# Reading a Mixed Surface: Substitutions in a Minibinder Against a DUF3617 Family Protein

How does a small protein hold a surface that is greasy in the middle and charged around the edge? The greasy part asks for nonpolar side chains that shut out water. The charged rim asks for partners of opposite charge, and it penalizes a polar group left without one. A binder here must satisfy both demands at once.

The target is a DUF3617 family protein from Bosea sp. Root381, and the sequence shown may be one domain of it. The binder is a 69-residue minibinder with three helices. Every structure and outcome below is computed, a model's opinion of the interface and not a laboratory measurement.

Target sequence: MRALVVAALAAVSATSADALELIGQAGVLGEWELTGNLAATGARQEFGGPIVLKHTGICSADGPETRAGEIRLQLLGTSRVRATLTIDGTACTFRGRKSDAYVGMMSCYDRRDAPLRFWIK

Starting design: SNGAWPLVMQGLDKLPPERQKRRLRNHYRYYERFARKYRGRDALKYFAAQESADEIRRRYREKFGEEIQ

Backbone model:
Amino acid sequence: MRALVVAALAAVSATSADALELIGQAGVLGEWELTGNLAATGARQEFGGPIVLKHTGICSADGPETRAGEIRLQLLGTSRVRATLTIDGTACTFRGRKSDAYVGMMSCYDRRDAPLRFWIK
Amino acid sequence: SNGAWPLVMQGLDKLPPERQKRRLRNHYRYYERFARKYRGRDALKYFAAQESADEIRRRYREKFGEEIQ
């Protein structure tokens, strides 16, 4: 038994703390399921982590239609929110408001807006 | 405009042409099916789905020079 294994345990402990689950929908018809796992970034009122978008109505020979990405969410005061997202390498921004849910619009570089609605628990 | 969702088109160029066509056809058929389901039942959903299908048809024609099926 080697004492040098102890360092790996500390890294594992850090990765398991304070994860927040993100669940929501995207698209004018709510056709994309949004999921993610967020953690505090260290900056005040800022959370970030990986996200996945899955189309609820498409299953092809290649499997479900999905997009992978990440989000960085910033709470701006009591009710306003802003986020940056990278989805399959495309930069997008989100602006919205928080009440029971986070609701707003996501814009990507092709200038198409998509409604986004999600919860963090 | 309420055209095709950016997520339909996102990352499309990274796929081989046959896969690009299949992705667009799959989404086109989804929105067409959605529109048929809500015709006469929910006008806003019907028109939003039709607008999405029409945008996909337009981009398919622009990109491949053929009509989507």
């Amino acid at each position: 038994m080697r004492a040098l294994v102890v360092a790996a345990l500390a890294a594992v402990s850090a990765t398991s703390a304070d994860a927040l689950e993100l669940i929501g929908q995207a698209g004018v018809l709510g056709e994309w399921e949004l999921t993610g796992n967020l953690a505090a970034t260290g900056a005040r009122q800022e959370f970030g982590g990986p996200i996945v978008l899955k189309h609820t109505g498409i299953c092809s020979a290649d499997g479900p239609e999905t997009r992978a990405g990440e989000i960085r969410l910033q709470l701006l005061g009591t009710s306003r929110v802003r986020a940056t997202l990278t989805i399959d390498g495309t930069a997008c921004t989100f602006r919205g408001r928080k009440s029971d849910a986070y609701v707003g619009m996501m814009s990507c570089y092709d200038r198409r807006d998509a409604p986004l609605r999600f919860w963090i628990k | 405009s309420n055209g095709a969702w950016p997520l339909v088109m996102q990352g499309l160029d990274k796929l081989p042409p046959e896969r690009q066509k299949r992705r667009l056809r799959n989404h086109y058929r989804y929105y067409e099916r959605f529109a048929r389901k809500y015709r006469g039942r929910d006008a806003l959903k019907y028109f939003a789905a039709q607008e999405s299908a029409d945008e996909i048809r337009r981009r398919y024609r622009e990109k491949f020079g053929e009509e989507i099926q």

On the target, Trp32, Leu53 and Ile87 form a nonpolar patch on neighbouring strands. Around it lie Glu31, Asp62, Glu65, Arg67 and Arg112. In the starting design, the binder's Leu7 on helix 1 covers the patch, while Arg19, Arg22 and Arg23 on helix 2 face the target's acids. His27, Tyr30 and Tyr31 extend the helix 2 contact, and helix 3 adds lighter contacts at the edge.

Each trial makes one substitution in the current lead, which at first is the starting design. A substitution is carried forward only if it is predicted to improve on that lead.

## Trial 1: valine in place of Ala48

Problem: Ala48, on the binder's helix 3, rests its small methyl group against the target's loop residue Val28. Valine is also nonpolar but bulkier. What does the extra bulk do here?

Solution: The substitution is predicted to be neutral, so the starting design remains the current lead. Val48 keeps the contact with Val28 and adds one with Leu29. The likely reading is that a little more nonpolar surface at this edge counts for little.

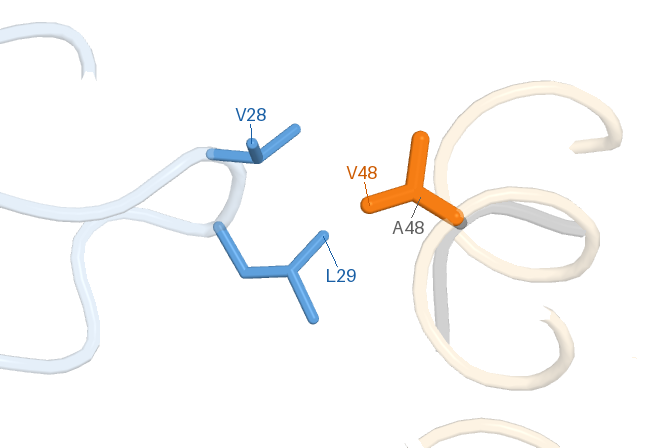
Valine in place of Ala48, with the old side chain in gray, the new one in orange and the target's Val28 and Leu29 in blue. These views use one predicted model apiece and draw its polar contacts as dashes; the text follows the consensus of the predictions, so the two can differ.

## Trial 2: asparagine in place of Lys14

Problem: Lys14 sits in the loop after the binder's helix 1, where it makes only marginal contact with the target's Asp88. Asparagine is shorter, and polar but uncharged. How much does the lysine's charge matter at this distance?

Solution: Little changes in the prediction, which is neutral, and Lys14 stays. Asn14 has no lasting contact with the target. Since the lysine was hardly engaged, there was probably little to lose.

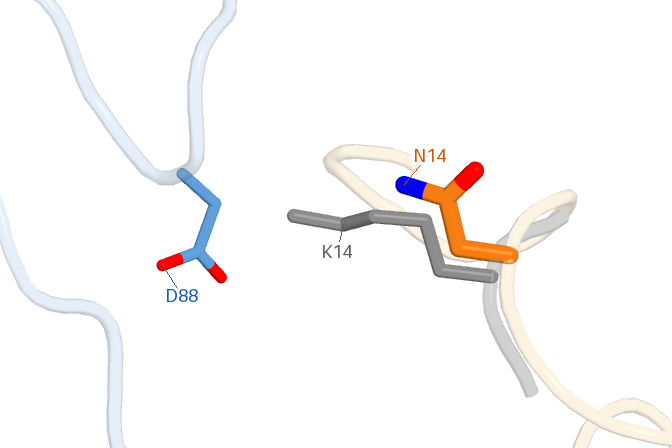
Asparagine in place of Lys14, near the target's Asp88.

## Trial 3: tyrosine in place of Pro6

Problem: Pro6, on the binder's helix 1, packs against the target's Cys108 and Arg112. Tyrosine offers an aromatic ring and a hydroxyl group instead. Which suits this spot better?

Solution: Tyrosine is predicted to bind better, and the design carrying Tyr6 becomes the current lead. Tyr6 packs on the target's Tyr109 and Arg112 and hydrogen-bonds to Arg112. Nearby, the binder's Asn2 now hydrogen-bonds to Glu31 and to the backbone of Val28, and Gly3 pairs backbone to backbone with Asp113. A plausible reason is that tyrosine joins ring packing to a polar group, which proline's side chain lacks.

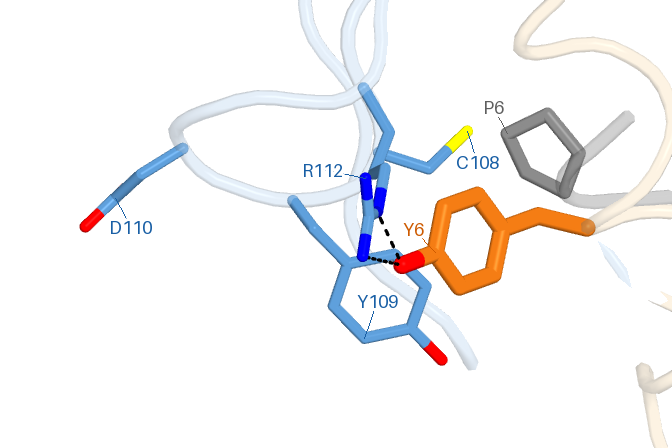
Tyrosine in place of Pro6, with the target's Cys108, Tyr109, Asp110 and Arg112.

## Trial 4: methionine in place of His27

Problem: His27, in the middle of the binder's helix 2, packs on the target's Trp32, His55, Ile58 and Glu65, and also hydrogen-bonds to Glu65. Methionine is flexible and nonpolar. Can it do the same work?

Solution: This one is expected to hurt, and His27 is retained. Met27 still packs on Trp32, His55 and Ile58 but loses Glu65 altogether. Methionine has no group suited to pairing with an acid, which probably explains at least part of the drop. Small contacts from Tyr6 and Asn26 disappear as well.

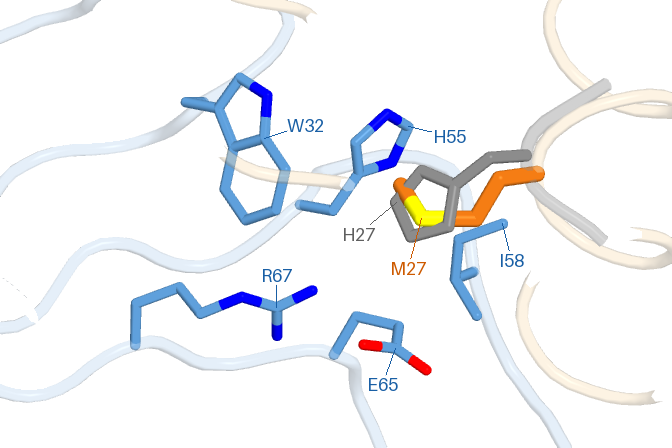
Methionine in place of His27, with the target's Trp32, His55, Ile58, Glu65 and Arg67.

## Trial 5: isoleucine in place of Tyr30

Problem: Tyr30, also on helix 2, spreads its ring over the target's Glu31, His55, Gly57 and Ile58. Isoleucine is nonpolar too, but smaller and not aromatic. Is greasiness alone enough?

Solution: The substitution is predicted to be strongly deleterious, so Tyr30 remains in the lead. Ile30 reaches only His55 and Ile58, and the binder's Asn2 loses its contacts with Val28 and Glu31. The smaller side chain likely covers too little of the surface, though the loss at Asn2 may contribute.

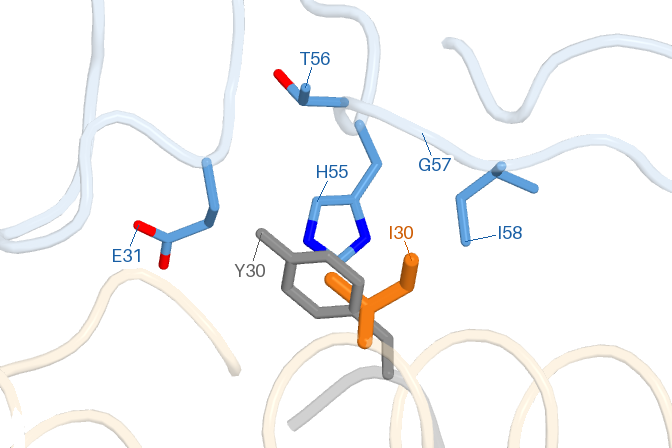
Isoleucine in place of Tyr30, with the target's Glu31, His55, Thr56, Gly57 and Ile58.

## Trial 6: isoleucine in place of Val8

Problem: Val8, near the end of the binder's helix 1, meets the target through its backbone, which hydrogen-bonds to Arg67. Isoleucine adds one carbon to the side chain. Does the interface notice?

Solution: Barely, it seems: the prediction is neutral, and Val8 stays. The backbone bond to Arg67 survives, as expected when one nonpolar side chain replaces a similar one. Asn2 loses its bond to the Val28 backbone and Ala48 loses its packing there, yet neither change shifts the outcome.

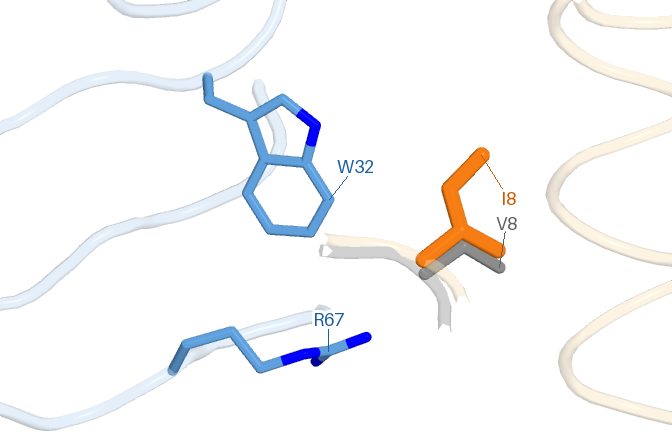
Isoleucine in place of Val8, with the target's Trp32 and Arg67.

## Trial 7: tryptophan in place of Asn2

Problem: Asn2, in the binder's opening loop, hydrogen-bonds to the target's Glu31 and to the backbone of Val28, and packs on Val28. Tryptophan trades this compact amide for a large aromatic ring. What happens at the loop?

Solution: The design is predicted to bind worse, so Asn2 is kept. Trp2 gives up all of those contacts and merely grazes Asp113. Its bulky, mostly nonpolar ring is probably a poor stand-in for a small amide among polar partners.

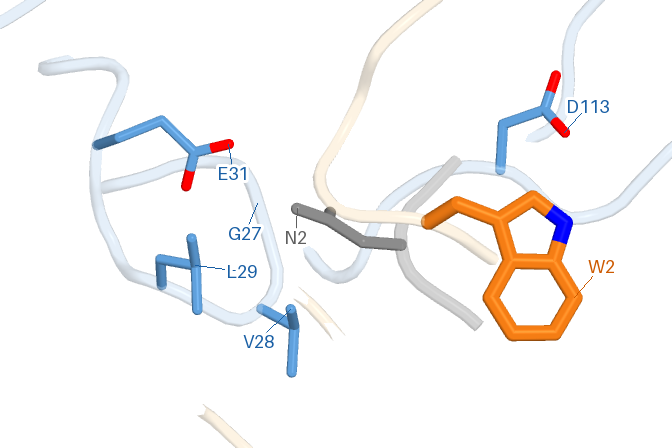
Tryptophan in place of Asn2, with the target's Gly27, Val28, Leu29, Glu31 and Asp113.

## Trial 8: serine in place of Asn2

Problem: The same Asn2, with the same bonds to Glu31 and the Val28 backbone, is now exchanged for serine. Serine is polar like asparagine, but shorter. Is polarity sufficient?

Solution: A large loss is predicted, and Asn2 again stays. Ser2 only skims Val28, both hydrogen bonds vanish, and Gly3 loses its backbone pairing with Asp113. Serine is likely too short to restore the asparagine's contacts. Why it fares worse than tryptophan is not clear from the contacts.

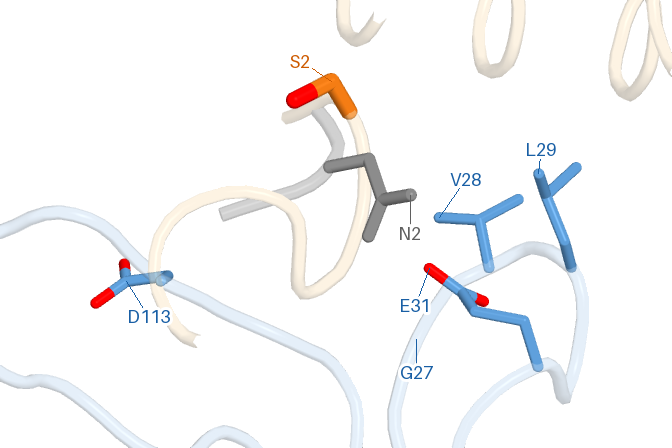
Serine in place of Asn2, with the target's Gly27, Val28, Leu29, Glu31 and Asp113.

## Trial 9: histidine in place of Arg23

Problem: Arg23, on the binder's helix 2, forms a salt bridge with the target's Glu65, although the like charge of Arg67 is close by. Histidine is smaller and usually carries little charge at neutral pH. Does easing the repulsion pay for a weaker ion pair?

Solution: It does not in this model, which expects the substitution to hurt badly. Arg23 remains. His23 hydrogen-bonds to both Glu65 and Arg67, but the salt bridge is gone, and so is His27's hydrogen bond to Glu65. The missing full positive charge is the likeliest cause.

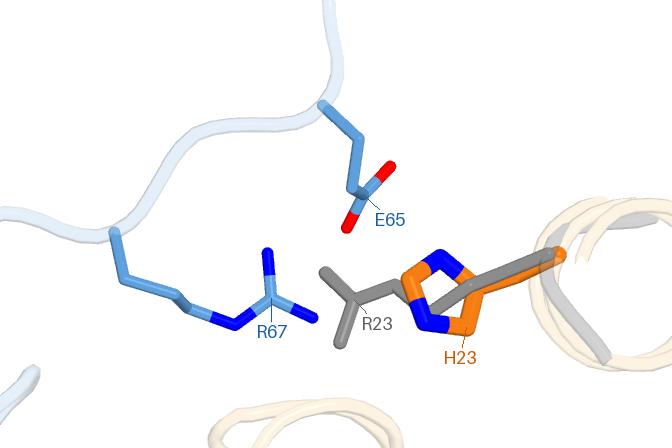
Histidine in place of Arg23, with the target's Glu65 and Arg67.

## Trial 10: tyrosine in place of Arg23

Problem: Arg23 and its salt bridge to Glu65 are tested again, this time with tyrosine. The new side chain is large and can hydrogen-bond, but it is uncharged. Can size and a hydroxyl make up for charge?

Solution: Tyrosine is predicted to be far worse, and the lead is unchanged. Tyr23 packs on Gly63 and Pro64 and hydrogen-bonds to Arg67 and the Pro64 backbone, but leaves Glu65 without its partner. Leu7 and His27 also lose some of their packing on the nonpolar patch. Once more, the absent positive charge is a sensible explanation.

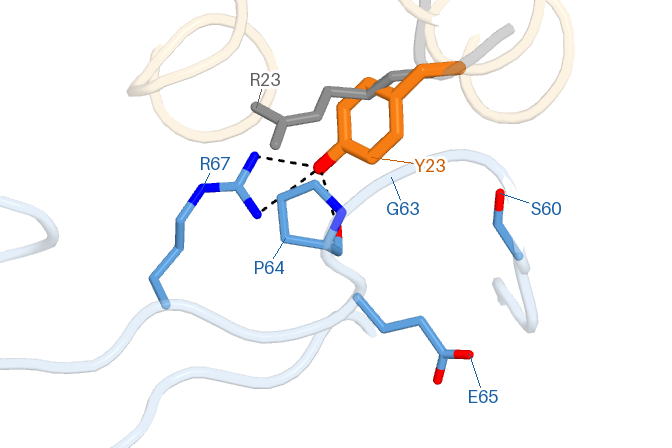
Tyrosine in place of Arg23, with the target's Ser60, Gly63, Pro64, Glu65 and Arg67.

## Trial 11: aspartate in place of Ser1

Problem: Ser1, at the very start of the binder, lies at the fringe of the target's Val28 and Asp113. Aspartate brings a negative charge to a neighbourhood that includes Arg112. Is a new ion pair worth having?

Solution: The substitution is predicted to be deleterious, so Ser1 stays. Asp1 does form a salt bridge with Arg112, and Tyr6 picks up packing on Met106 and Cys108. These contacts all look favorable, so they do not explain the result.

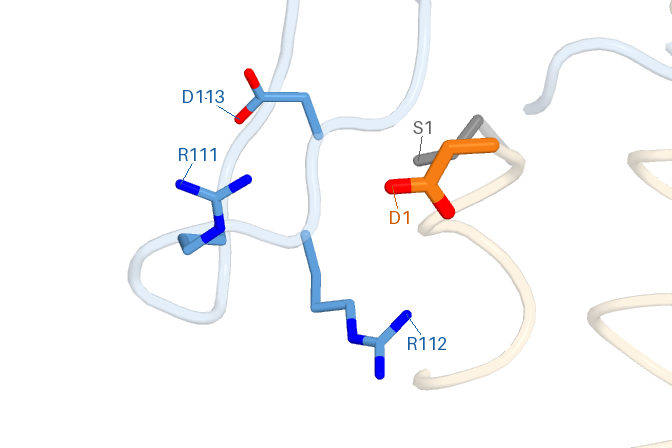
Aspartate in place of Ser1, with the target's Arg111, Arg112 and Asp113.

## Trial 12: tryptophan in place of Tyr6

Problem: Tyr6, on helix 1 of the current lead, packs on the target's Tyr109 and Arg112 and hydrogen-bonds to Arg112. Tryptophan has a larger aromatic surface but no hydroxyl. Which feature matters more?

Solution: Tryptophan is expected to hurt a great deal, and Tyr6 is retained. Trp6 packs on Met106, Cys108 and Arg112 without the hydrogen bond, and Asn2 loses its contacts with Val28 and Glu31. The larger ring, lacking tyrosine's hydroxyl, probably fits this mixed spot less well.

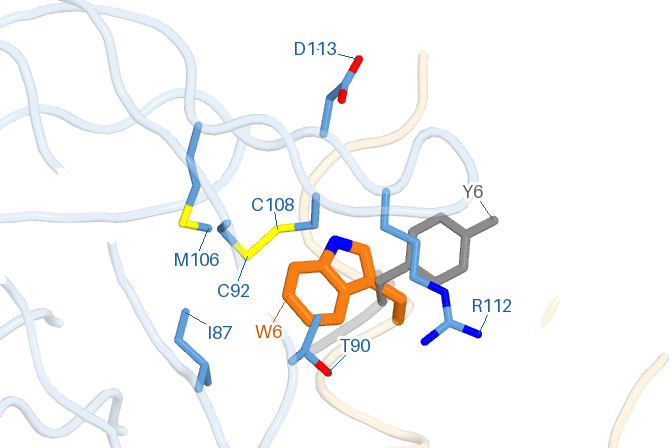
Tryptophan in place of Tyr6, with the target's Ile87, Thr90, Cys92, Met106, Cys108, Arg112 and Asp113.

## Trial 13: aspartate in place of Gln10

Problem: Gln10, in the loop after the binder's helix 1, packs on the target's Thr90 and hydrogen-bonds to it. Aspartate is shorter and negatively charged, with Arg67 and Asp88 both in the area. Which neighbour dominates?

Solution: The model predicts much worse binding, so Gln10 stays. Asp10 gains a salt bridge with Arg67, bonds to Tyr109 and keeps one to Thr90, but it also sits near the like charge of Asp88. That repulsion may contribute, as may the loss of Val8's backbone bond to Arg67. The long list of new contacts would not have suggested so poor an outcome.

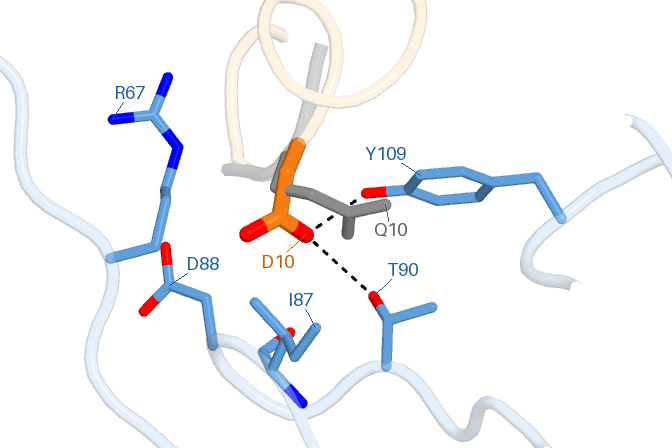
Aspartate in place of Gln10, with the target's Arg67, Ile87, Asp88, Thr90 and Tyr109.

## Trial 14: histidine in place of Leu7

Problem: Leu7, on the binder's helix 1, packs on the target's Trp32, Leu53 and Ile87, while its backbone hydrogen-bonds to Arg67. Histidine is of roughly similar size but polar. Will the patch accept it?

Solution: Histidine is predicted to be strongly deleterious, and Leu7 remains. His7 keeps the backbone bond and the packing on Trp32 and Leu53, but loses Ile87. Asn2's hydrogen bonds disappear too. A polar ring is likely a poor match for so nonpolar a surface.

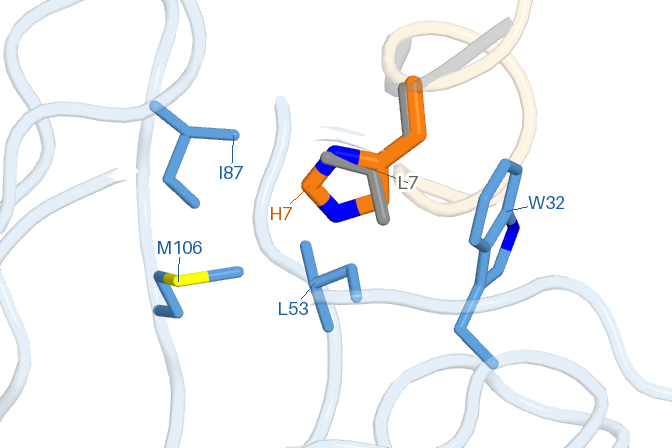
Histidine in place of Leu7, with the target's Trp32, Leu53, Ile87 and Met106.

## Trial 15: alanine in place of Lys45

Problem: Lys45, on the binder's helix 3, lays its side chain along the target's Leu29. Alanine removes most of that chain, and the charge with it. Is the contact needed?

Solution: The prediction is neutral, and Lys45 stays. Ala45 has only a faint contact with Leu29, and Ala48 no longer packs on Val28. Packing by a lysine at this edge probably contributes little.

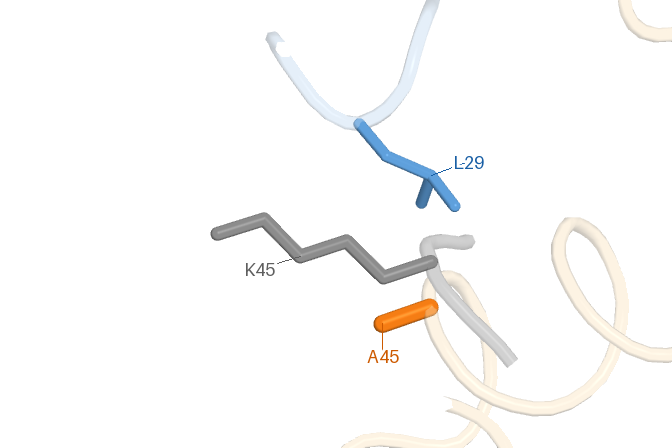
Alanine in place of Lys45, near the target's Leu29.

## Trial 16: asparagine in place of Arg23

Problem: Arg23 returns, salt-bridged to Glu65 and close to Arg67. Asparagine is short and neutral, yet able to hydrogen-bond to an acid. Is a hydrogen bond to Glu65 enough?

Solution: Apparently not, since binding is predicted to be far worse. The lead keeps Arg23. Asn23 does hydrogen-bond to Glu65, but without a charge of its own. That fits the idea that this acid needs a positively charged partner.

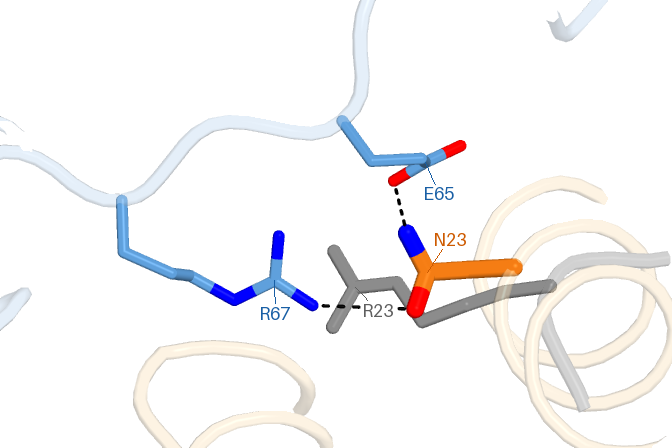
Asparagine in place of Arg23, with the target's Glu65 and Arg67.

## Trial 17: glutamine in place of Phe34

Problem: Phe34, farther along the binder's helix 2, packs on a single target residue, Leu29. Glutamine swaps the aromatic ring for a flexible polar chain. Does this contact need a ring?

Solution: Glutamine is predicted to be beneficial, and the design with both Tyr6 and Gln34 becomes the current lead. Gln34 still packs on Leu29, and Tyr38 now does so too. Perhaps a polar side chain suits this lightly engaged position better, though the contacts alone show only a modest change.

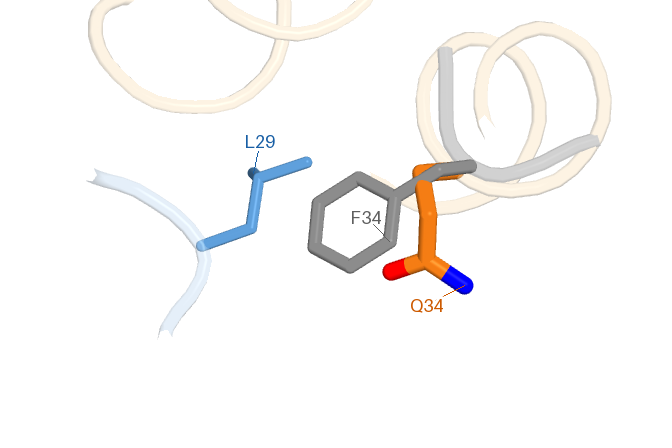
Glutamine in place of Phe34, near the target's Leu29.

## Trial 18: leucine in place of Glu55

Problem: Glu55, on the binder's helix 3, had a salt bridge with the target's Arg112 in the starting design, but in the current lead it touches that residue only lightly. Leucine is nonpolar and uncharged. Does the remaining attraction count?

Solution: The outcome is predicted to be neutral, so Glu55 stays. Leu55 has no steady contact with the target. With the glutamate already loosely engaged, its charge probably adds little here.

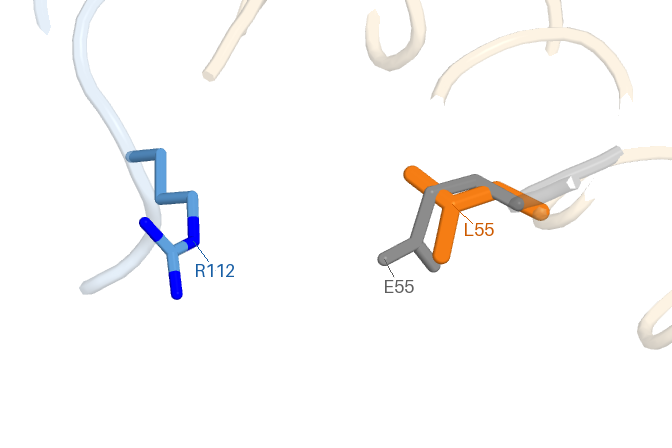
Leucine in place of Glu55, near the target's Arg112.

## Trial 19: tyrosine in place of Trp5

Problem: Trp5, on the binder's helix 1, packed on the target's Met106 and Ala114 in the starting design, but in the current lead it has just a slight contact with Arg112. Tyrosine is a smaller aromatic residue with a hydroxyl. Does the exchange register?

Solution: No real difference is predicted, and Trp5 is kept. Tyr5 has the same slight contact with Arg112, which fits the neutral result.

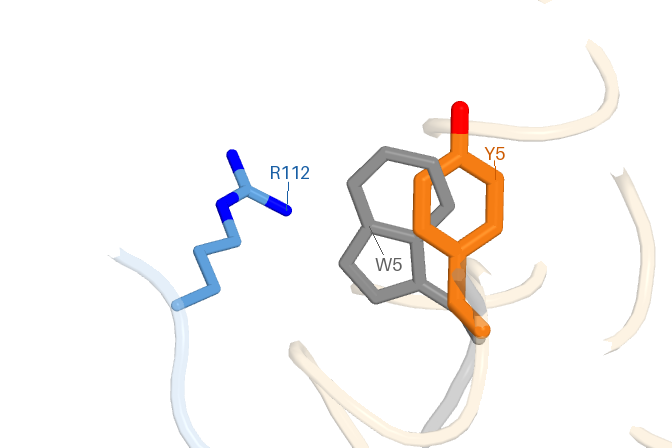
Tyrosine in place of Trp5, near the target's Arg112.

## The design that stands at the end

The overall best is the lead from Trial 17, which differs from the starting design by tyrosine in place of Pro6 and glutamine in place of Phe34. It is predicted to bind far better than the starting design, and its modelled interface is a confident one.

Final design: SNGAWYLVMQGLDKLPPERQKRRLRNHYRYYERQARKYRGRDALKYFAAQESADEIRRRYREKFGEEIQ

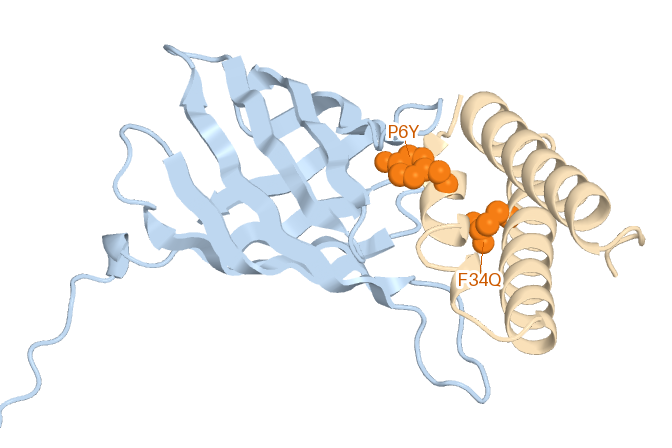
The whole final complex, with the target in pale blue, the binder in pale orange and the side chains that differ from the start as orange spheres.

## What this target wants from a binder

The predictions favor a nonpolar side chain at binder position 7, where leucine covers Trp32, Leu53 and Ile87 and histidine fares far worse. Position 30 favors the broad ring of tyrosine over isoleucine, and position 27 favors histidine, which can both pack and bond to Glu65.

Position 23 gives the most consistent lesson. Histidine, tyrosine and asparagine all fall far behind arginine, even when a hydrogen bond to Glu65 remains. A full positive charge seems to be what counts, though lysine is untested.

At position 6, tyrosine is favored over both proline and tryptophan, which suggests a ring with a polar group. Position 2 favors asparagine over tryptophan and serine. Its bond to Glu31 is also absent in several poor designs altered elsewhere, so it may matter, but those designs changed in other ways too.

Negative charge deserves caution near this site. Aspartate is predicted to hurt at positions 1 and 10, despite forming salt bridges with Arg112 and Arg67. A new ion pair is therefore no guarantee of a gain.

The edge is more forgiving. Substitutions at positions 5, 8, 14, 45, 48 and 55 are predicted to be neutral, and position 34 favors glutamine over phenylalanine. The predictions thus favor protecting the nonpolar centre and the partners of Glu65 and Glu31 first, and leaving freer choices for the rim.